The site on peroxisome biogenesis protein 22 from Triticum posed a problem of mixed chemistry. Its leucine, valine and phenylalanine side chains lay among acidic and neutral polar groups, so a binder had to cover nonpolar surface while leaving those groups with hydrogen-bond partners, countercharges or access to water.

Target sequence: MWEELFQVTCRLLGVILEETTPEELQNHVTVKPSVLEVLLEIAKICDVYLMEHVLDDESEEKVLSALSEAGLFTSGGLVREKVLFCSTEIGRTSFVRQLEPDWHIDSSPEIVHQLSVRLKRAVAW

Starting nanobody (VHH) sequence: QVQLVESGGGLVQPGGSLRLSCAASGIISRIYAMGWYRQAPGKQRELVARSFSGGTTKYADSVKGRFTISRDNDKSTVYLQMNSLKPEDTAVYYCNILYTSSKYGNLEDSWGQGTQVTVSS

Here is the predicted structure of the unmutated complex.
Amino acid sequence: MWEELFQVTCRLLGVILEETTPEELQNHVTVKPSVLEVLLEIAKICDVYLMEHVLDDESEEKVLSALSEAGLFTSGGLVREKVLFCSTEIGRTSFVRQLEPDWHIDSSPEIVHQLSVRLKRAVAW
Amino acid sequence: QVQLVESGGGLVQPGGSLRLSCAASGIISRIYAMGWYRQAPGKQRELVARSFSGGTTKYADSVKGRFTISRDNDKSTVYLQMNSLKPEDTAVYYCNILYTSSKYGNLEDSWGQGTQVTVSS
Repeated sequence: MWEELFQVTCRLLGVILEETTPEELQNHVTVKPSVLEVLLEIAKICDVYLMEHVLDDESEEKVLSALSEAGLFTSGGLVREKVLFCSTEIGRTSFVRQLEPDWHIDSSPEIVHQLSVRLKRAVAW
Repeated sequence: QVQLVESGGGLVQPGGSLRLSCAASGIISRIYAMGWYRQAPGKQRELVARSFSGGTTKYADSVKGRFTISRDNDKSTVYLQMNSLKPEDTAVYYCNILYTSSKYGNLEDSWGQGTQVTVSS
């Protein structure tokens, strides 16, 4: 059943979040207001995975709290287990290659290039 | 350092059932996926079923509707329920895990030694 939904994987830094580096997430996490409404609607109808590299437990908790306060876990079809804290760009790429989502959205042009050989859509943001 | 132990393989008649299990042990911080691949003599290893964190499952077309992958959330264990077995399912079945050994470390994968499944009349 779930494997039949349109699948999207999406990086957090610079795409969903205002922050662009893992170090910033140690201090604050801000969901971009411009993308929140779209993300809430997409999460209801697609199989969505959100992913990012964080440096410590405090950063992970800040990210999860910010997403929760934005309503992603209560209003949408997103469960916390679909927010993945991968170790590096390599970890993010490896997971996406194995999941083979319909779309992957990333702020790294290099990752988008590497994935475009295998996916129907890899989009740089 | 992660060790995977498969069990449940064997000889079965066409139309029969088997349940494979795979238990992971060692230093595991996070599990991102666990699954089953198989390799028949003279063929390349192919995906059978994979369970991803977050609940997504993927199946090879040849096994959809007959095989079911599941996980024990309290243990690093994955199962493959194989029903309506056919001679074409004969292969060595390998467990695979995609994981990290430290909380924010590199993503790694590991493979089991394999368990033989033979479907023969």

All structures were computed, and every binding outcome was a prediction from the modelled interface rather than a measurement. Numbering is sequential along each chain and follows no antibody scheme. Each trial mutated the parent, meaning the best binder up to that point.

In trial 1, Y32L with T56S was predicted to make the nanobody bind worse. In the parent, Tyr32 of CDR1 packed against target Leu84, Cys86 and Phe95 and hydrogen-bonded to the Phe85 backbone, while Thr56 of CDR2 bonded to target Asp47 and Tyr49. The variant could not be placed reliably on the target. Loss of either the phenol group or the threonine methyl may have loosened the fit, and neither mutation was kept.

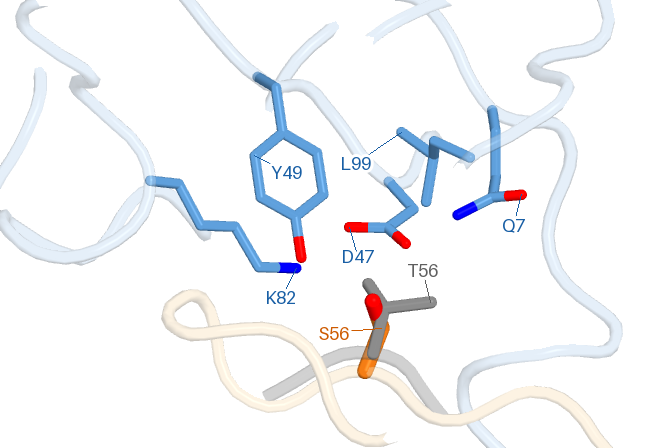
T56S, laid onto the parent's pose, is shown near target Asp47, Tyr49 and Leu99, with the old side chain gray, the new one orange and target residues blue. Only one of the repeated predictions is pictured each time, with dashes for its possible hydrogen bonds; some don't hold up in repeat predictions, and the text doesn't count them.

In trial 2, the computed effect of Y104L and L107P, both in CDR3, was to strengthen binding. Binder Tyr104 had hydrogen-bonded to target Asp56, Asp57 and Glu60. Leu104 instead lay against target Val54, Asp56, Asp57 and Phe85, and its backbone paired with that of target Ser87. Binder Leu107 had reached only target Gly91, whereas Pro107 also covered Ser94 and Phe95 of the same helix. Glycine leaves a shallow recess on a helix, which the compact proline ring plausibly filled while stiffening the loop. Both mutations were carried forward, their separate contributions unresolved.

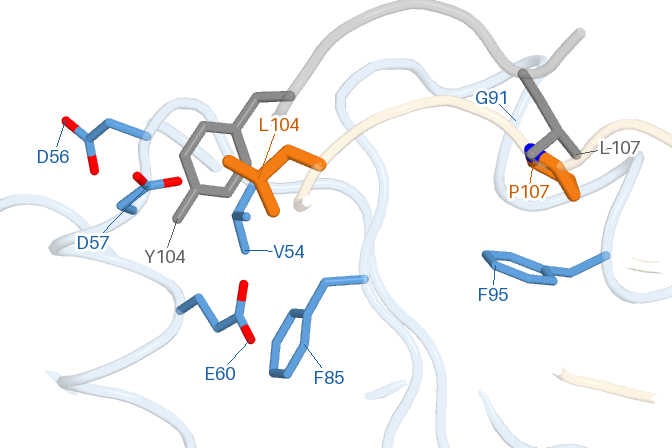
Y104L and L107P are shown with target Val54, Asp56, Asp57, Phe85, Gly91 and Phe95.

In trial 3, the variant carrying Y32H and G54N was predicted to be a far weaker binder than the parent. Binder His32 retained contact with target Phe95 but lost Leu84. In CDR2, Gly54 had only grazed the target, whereas Asn54 bonded to target Asp47 and Tyr49 and lay against Lys82, while binder Ser53 lost its backbone bond to Tyr49. The added hydrogen bonds apparently did not repay the reduced aromatic packing or a disturbed CDR2, and the pair was discarded.

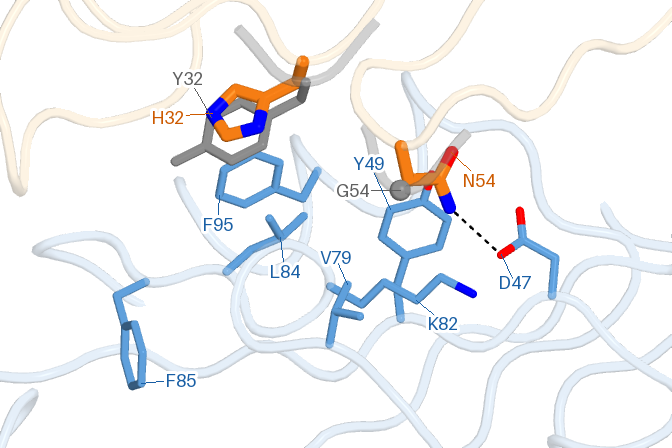
G54N and Y32H are shown with target Asp47, Tyr49, Lys82, Leu84 and Phe95.

When R50L and P107L were introduced in trial 4, predicted binding was greatly weakened. In the parent, Arg50 of CDR2 bonded to the backbones of target Gln98 and Leu99 and formed a salt bridge with Glu100, none of which a leucine side chain can do. The second mutation removed the proline from the target helix. No dependable complex emerged. Because the starting design had accommodated Leu107, the missing arginine probably contributed, although it was not tested alone. The parent was retained.

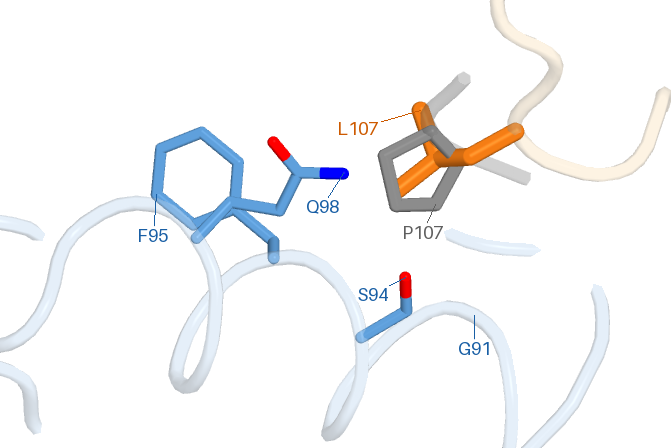
P107L is shown with target Gly91, Ser94, Phe95 and Gln98.

In trial 5, with F52M and K58N in CDR2, the binder's modelled hold on the target was about the same. Binder Phe52 had rested on target Gln7 and Leu99, and Met52 rested on Tyr49 and Leu99, suggesting that a flexible nonpolar chain could stand in for the ring. The shorter Asn58 lost the contact of Lys58 with target Glu4 and found no stable partner. Hydrogen bonds gained by binder Tyr32 and Thr56 may have offset this. Neither mutation was adopted.

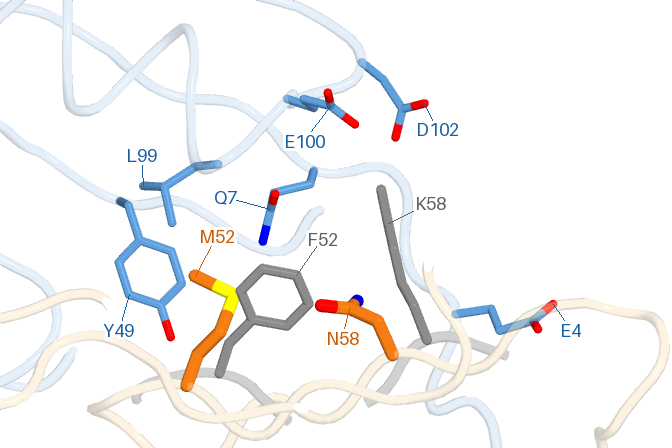
F52M and K58N are shown with target Glu4, Gln7, Tyr49 and Leu99.

In trial 6, F52Y gave no appreciable change in predicted affinity. Binder Tyr52 preserved the packing against target Gln7 and Leu99 and added a hydrogen bond to the Leu99 backbone. A hydroxyl must give up water to make such a bond, which may explain the lack of net benefit. Phe52 was retained.

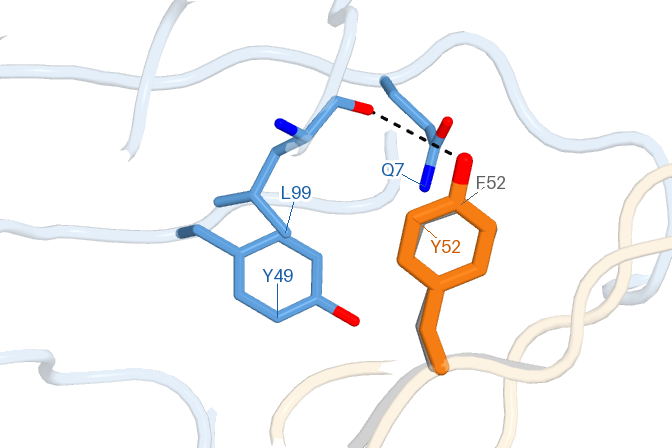
F52Y is shown with target Gln7, Tyr49 and Leu99.

In trial 7, R30Q with E108P was predicted to make the nanobody bind far worse. Arg30 of CDR1 had formed a salt bridge with target Glu60, which neutral glutamine cannot reproduce. Glu108 of CDR3 had no persistent target contact, but a second proline directly after Pro107 would restrict the loop backbone. The variant's placement was too uncertain to distinguish lost charge from altered loop shape, and both mutations were dropped.

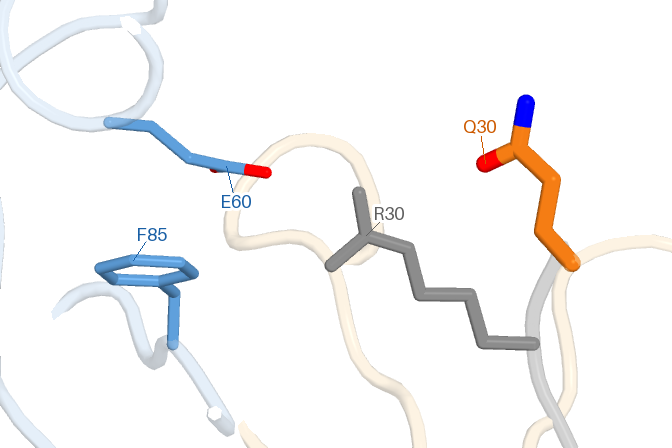
R30Q is shown with target Glu60 and Phe85.

In trial 8, the variant with G54Q and L104G was expected to bind about as well as the parent. Binder Gln54 packed against target Glu81 and Lys82, which glycine had scarcely reached. Binder Gly104 lost all the leucine's packing but kept the backbone pairing with target Ser87, and binder Asn106 gained bonds to Ser87 and Thr88. Either the backbone pairing mattered more than the leucine side chain, or the new contacts compensated for its removal. The parent was unchanged.

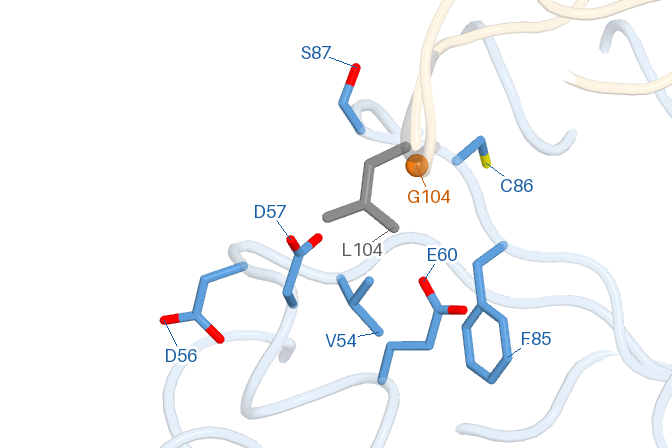
L104G is shown with target Val54, Asp56, Asp57, Phe85 and Ser87.

When K58R and N106Y were introduced in trial 9, predicted binding improved. In CDR2, Arg58 exchanged the lysine's contact with target Glu4 for a salt bridge with target Asp102. In CDR3, Asn106 had bonded to target Thr88 and touched Gly91, whereas Tyr106 spread across target Ile90, Gly91 and Ser94 and hydrogen-bonded to Ser94. Binder Leu104 also gained contact with target Cys86. A broad ring with a polar tip plausibly suited this partly polar helix face, as the guanidinium group suited the carboxylate. Neither mutation was isolated, and both entered the parent.

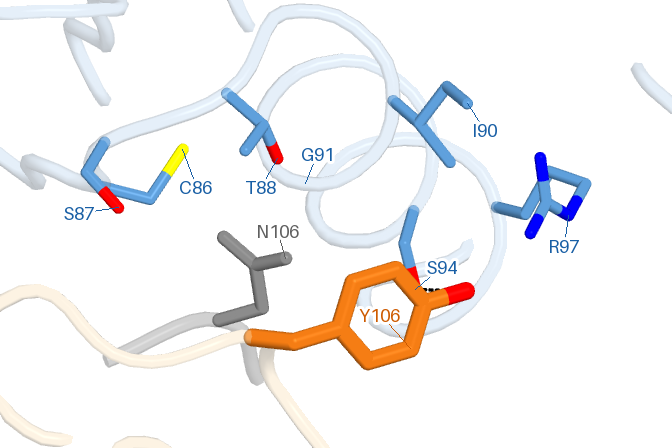
N106Y is shown with target Thr88, Ile90, Gly91 and Ser94.

In trial 10, with L98V in CDR3, the binder's computed grip was essentially unchanged. Binder Leu98 had contacted target Gln98 and Leu99, and the shorter valine reached only Gln98. The contact with Leu99 from this position therefore seemed to contribute little. The leucine was kept.

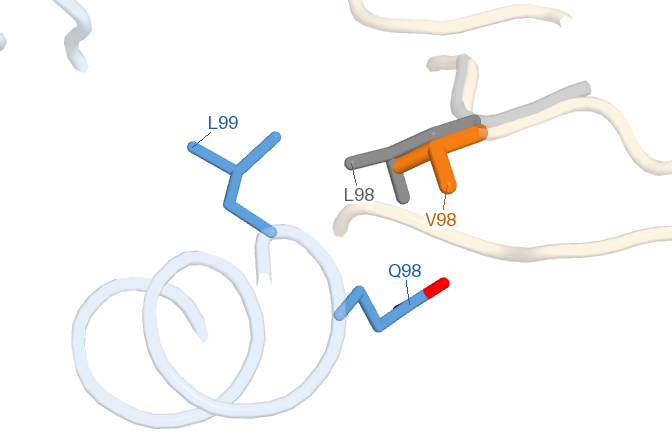
L98V is shown with target Gln98 and Leu99.

In trial 11, P107W caused a large loss of predicted affinity. Binder Pro107 had fitted against target Gly91, Ser94 and Phe95, and with tryptophan there no credible bound arrangement was obtained. The indole was probably too bulky for this close approach to the helix, and the loop also lost the backbone constraint of proline. The mutation was rejected.

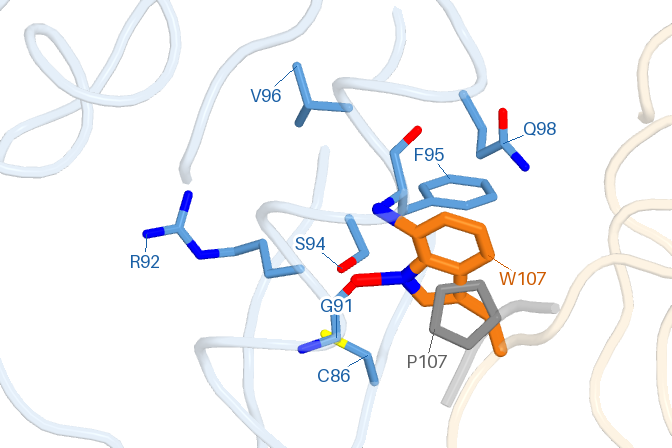
P107W is shown with target Gly91, Ser94, Phe95 and Gln98.

In trial 12, S53I in CDR2 was predicted to make the nanobody bind better. Binder Ser53 had hydrogen-bonded to the backbone of target Glu81, and Ile53 packed against that residue instead. Elsewhere, binder Arg58 gained packing and a hydrogen bond with target Gln7, and binder Lys103 gained a salt bridge with target Glu60. Even glutamate offers nonpolar surface along its methylene groups, so the benefit may have come from covering it, from the accompanying adjustments, or from both. Ile53 was carried forward.

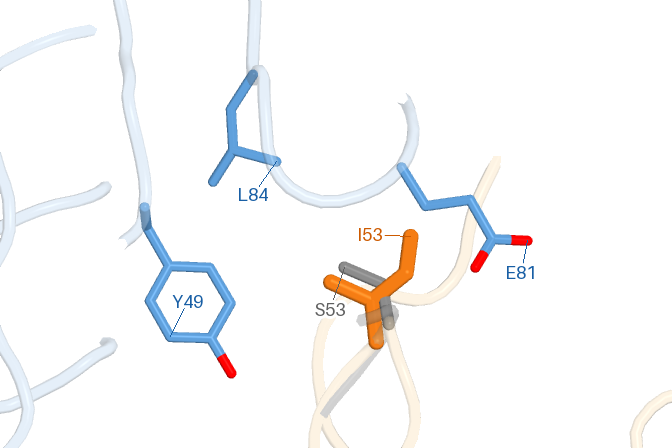
S53I is shown with target Tyr49, Glu81 and Leu84.

In trial 13, the modelled effect of D109G in CDR3 was to leave binding much as it was. Binder Asp109 had only brushed target Gln98, whereas Gly109 bonded to it through the backbone, and binder Tyr37 and Arg50 gained polar contacts with target Glu100. The added flexibility of glycine may have cancelled these gains, but the contacts alone did not explain the result. Asp109 remained.

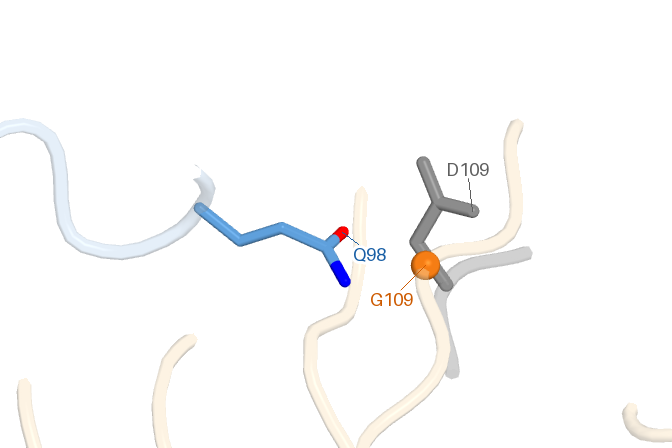
D109G is shown with target Gln98.

In trial 14, the F52W variant was predicted to be about as good a binder as the parent. Binder Trp52 kept contact with target Gln7, traded packing against Leu99 for Tyr49, and bonded to the Leu99 backbone, while binder Arg58 lost its hydrogen bond to Gln7. Together with the methionine and tyrosine variants, this suggested a roomy position where several large side chains served similarly. The mutation was not adopted.

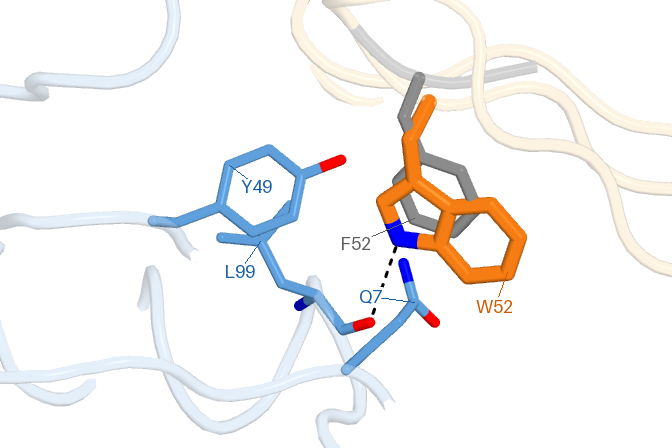
F52W is shown with target Gln7, Tyr49 and Leu99.

When P107V was introduced in trial 15, computed binding was greatly weakened. Binder Val107 touched only target Phe95, losing the proline's packing against Gly91 and Ser94 and its backbone bond to Gln98. Binder Lys103, Leu104 and Tyr106 also lost packing against target Asp57, Cys86 and Ser94, respectively. Since valine is close to proline in size, bulk alone could not readily account for this position's sensitivity. Proline more likely held the neighbouring stretch of CDR3 in shape, and it was retained.

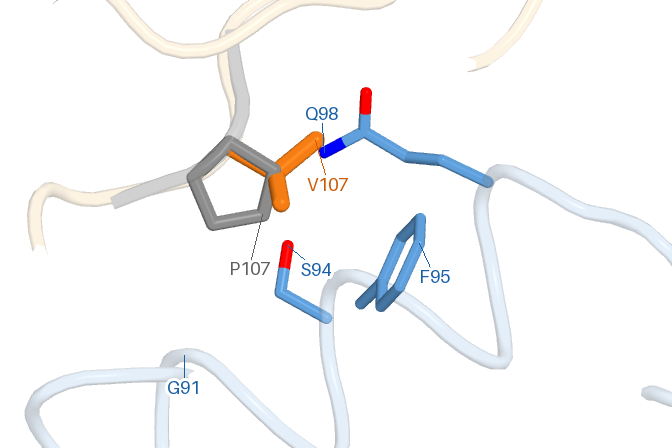
P107V is shown with target Gly91, Ser94, Phe95 and Gln98.

The best design overall came from trial 12 and carried S53I, K58R, Y104L, N106Y and L107P. It was predicted to bind far better than the starting nanobody, and its interface was modelled with confidence.

Final sequence: QVQLVESGGGLVQPGGSLRLSCAASGIISRIYAMGWYRQAPGKQRELVARSFIGGTTRYADSVKGRFTISRDNDKSTVYLQMNSLKPEDTAVYYCNILYTSSKLGYPEDSWGQGTQVTVSS

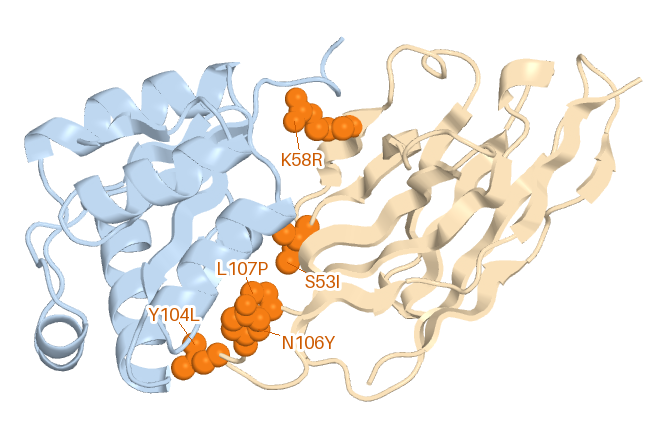
The final complex is shown with the target pale blue, the binder pale orange and the side chains that differ from the start as orange spheres.

The predictions favored a binder whose CDR3 lay closely along the target helix around Gly91, with proline at 107, tyrosine at 106 and the backbone of Leu104 paired with target Ser87. In CDR2, they favored isoleucine at 53 against target Glu81, arginine at 58 beside target Gln7 and Asp102, and a large, mostly nonpolar residue at 52. Paired mutations gave less direct support for keeping binder Tyr32 on target Leu84 and Phe95, binder Arg50 on the backbones of target Gln98 and Leu99, and binder Thr56 beside target Asp47 and Tyr49. The preferences at 58, 104 and 106 likewise rested on pairs, while binder positions 98 and 109 tolerated smaller residues. The predictions argued against replacing Pro107, against combining the loss of binder Arg30 with a proline at 108, and against relying on extra hydrogen bonds alone, which repeatedly appeared without a gain in predicted affinity.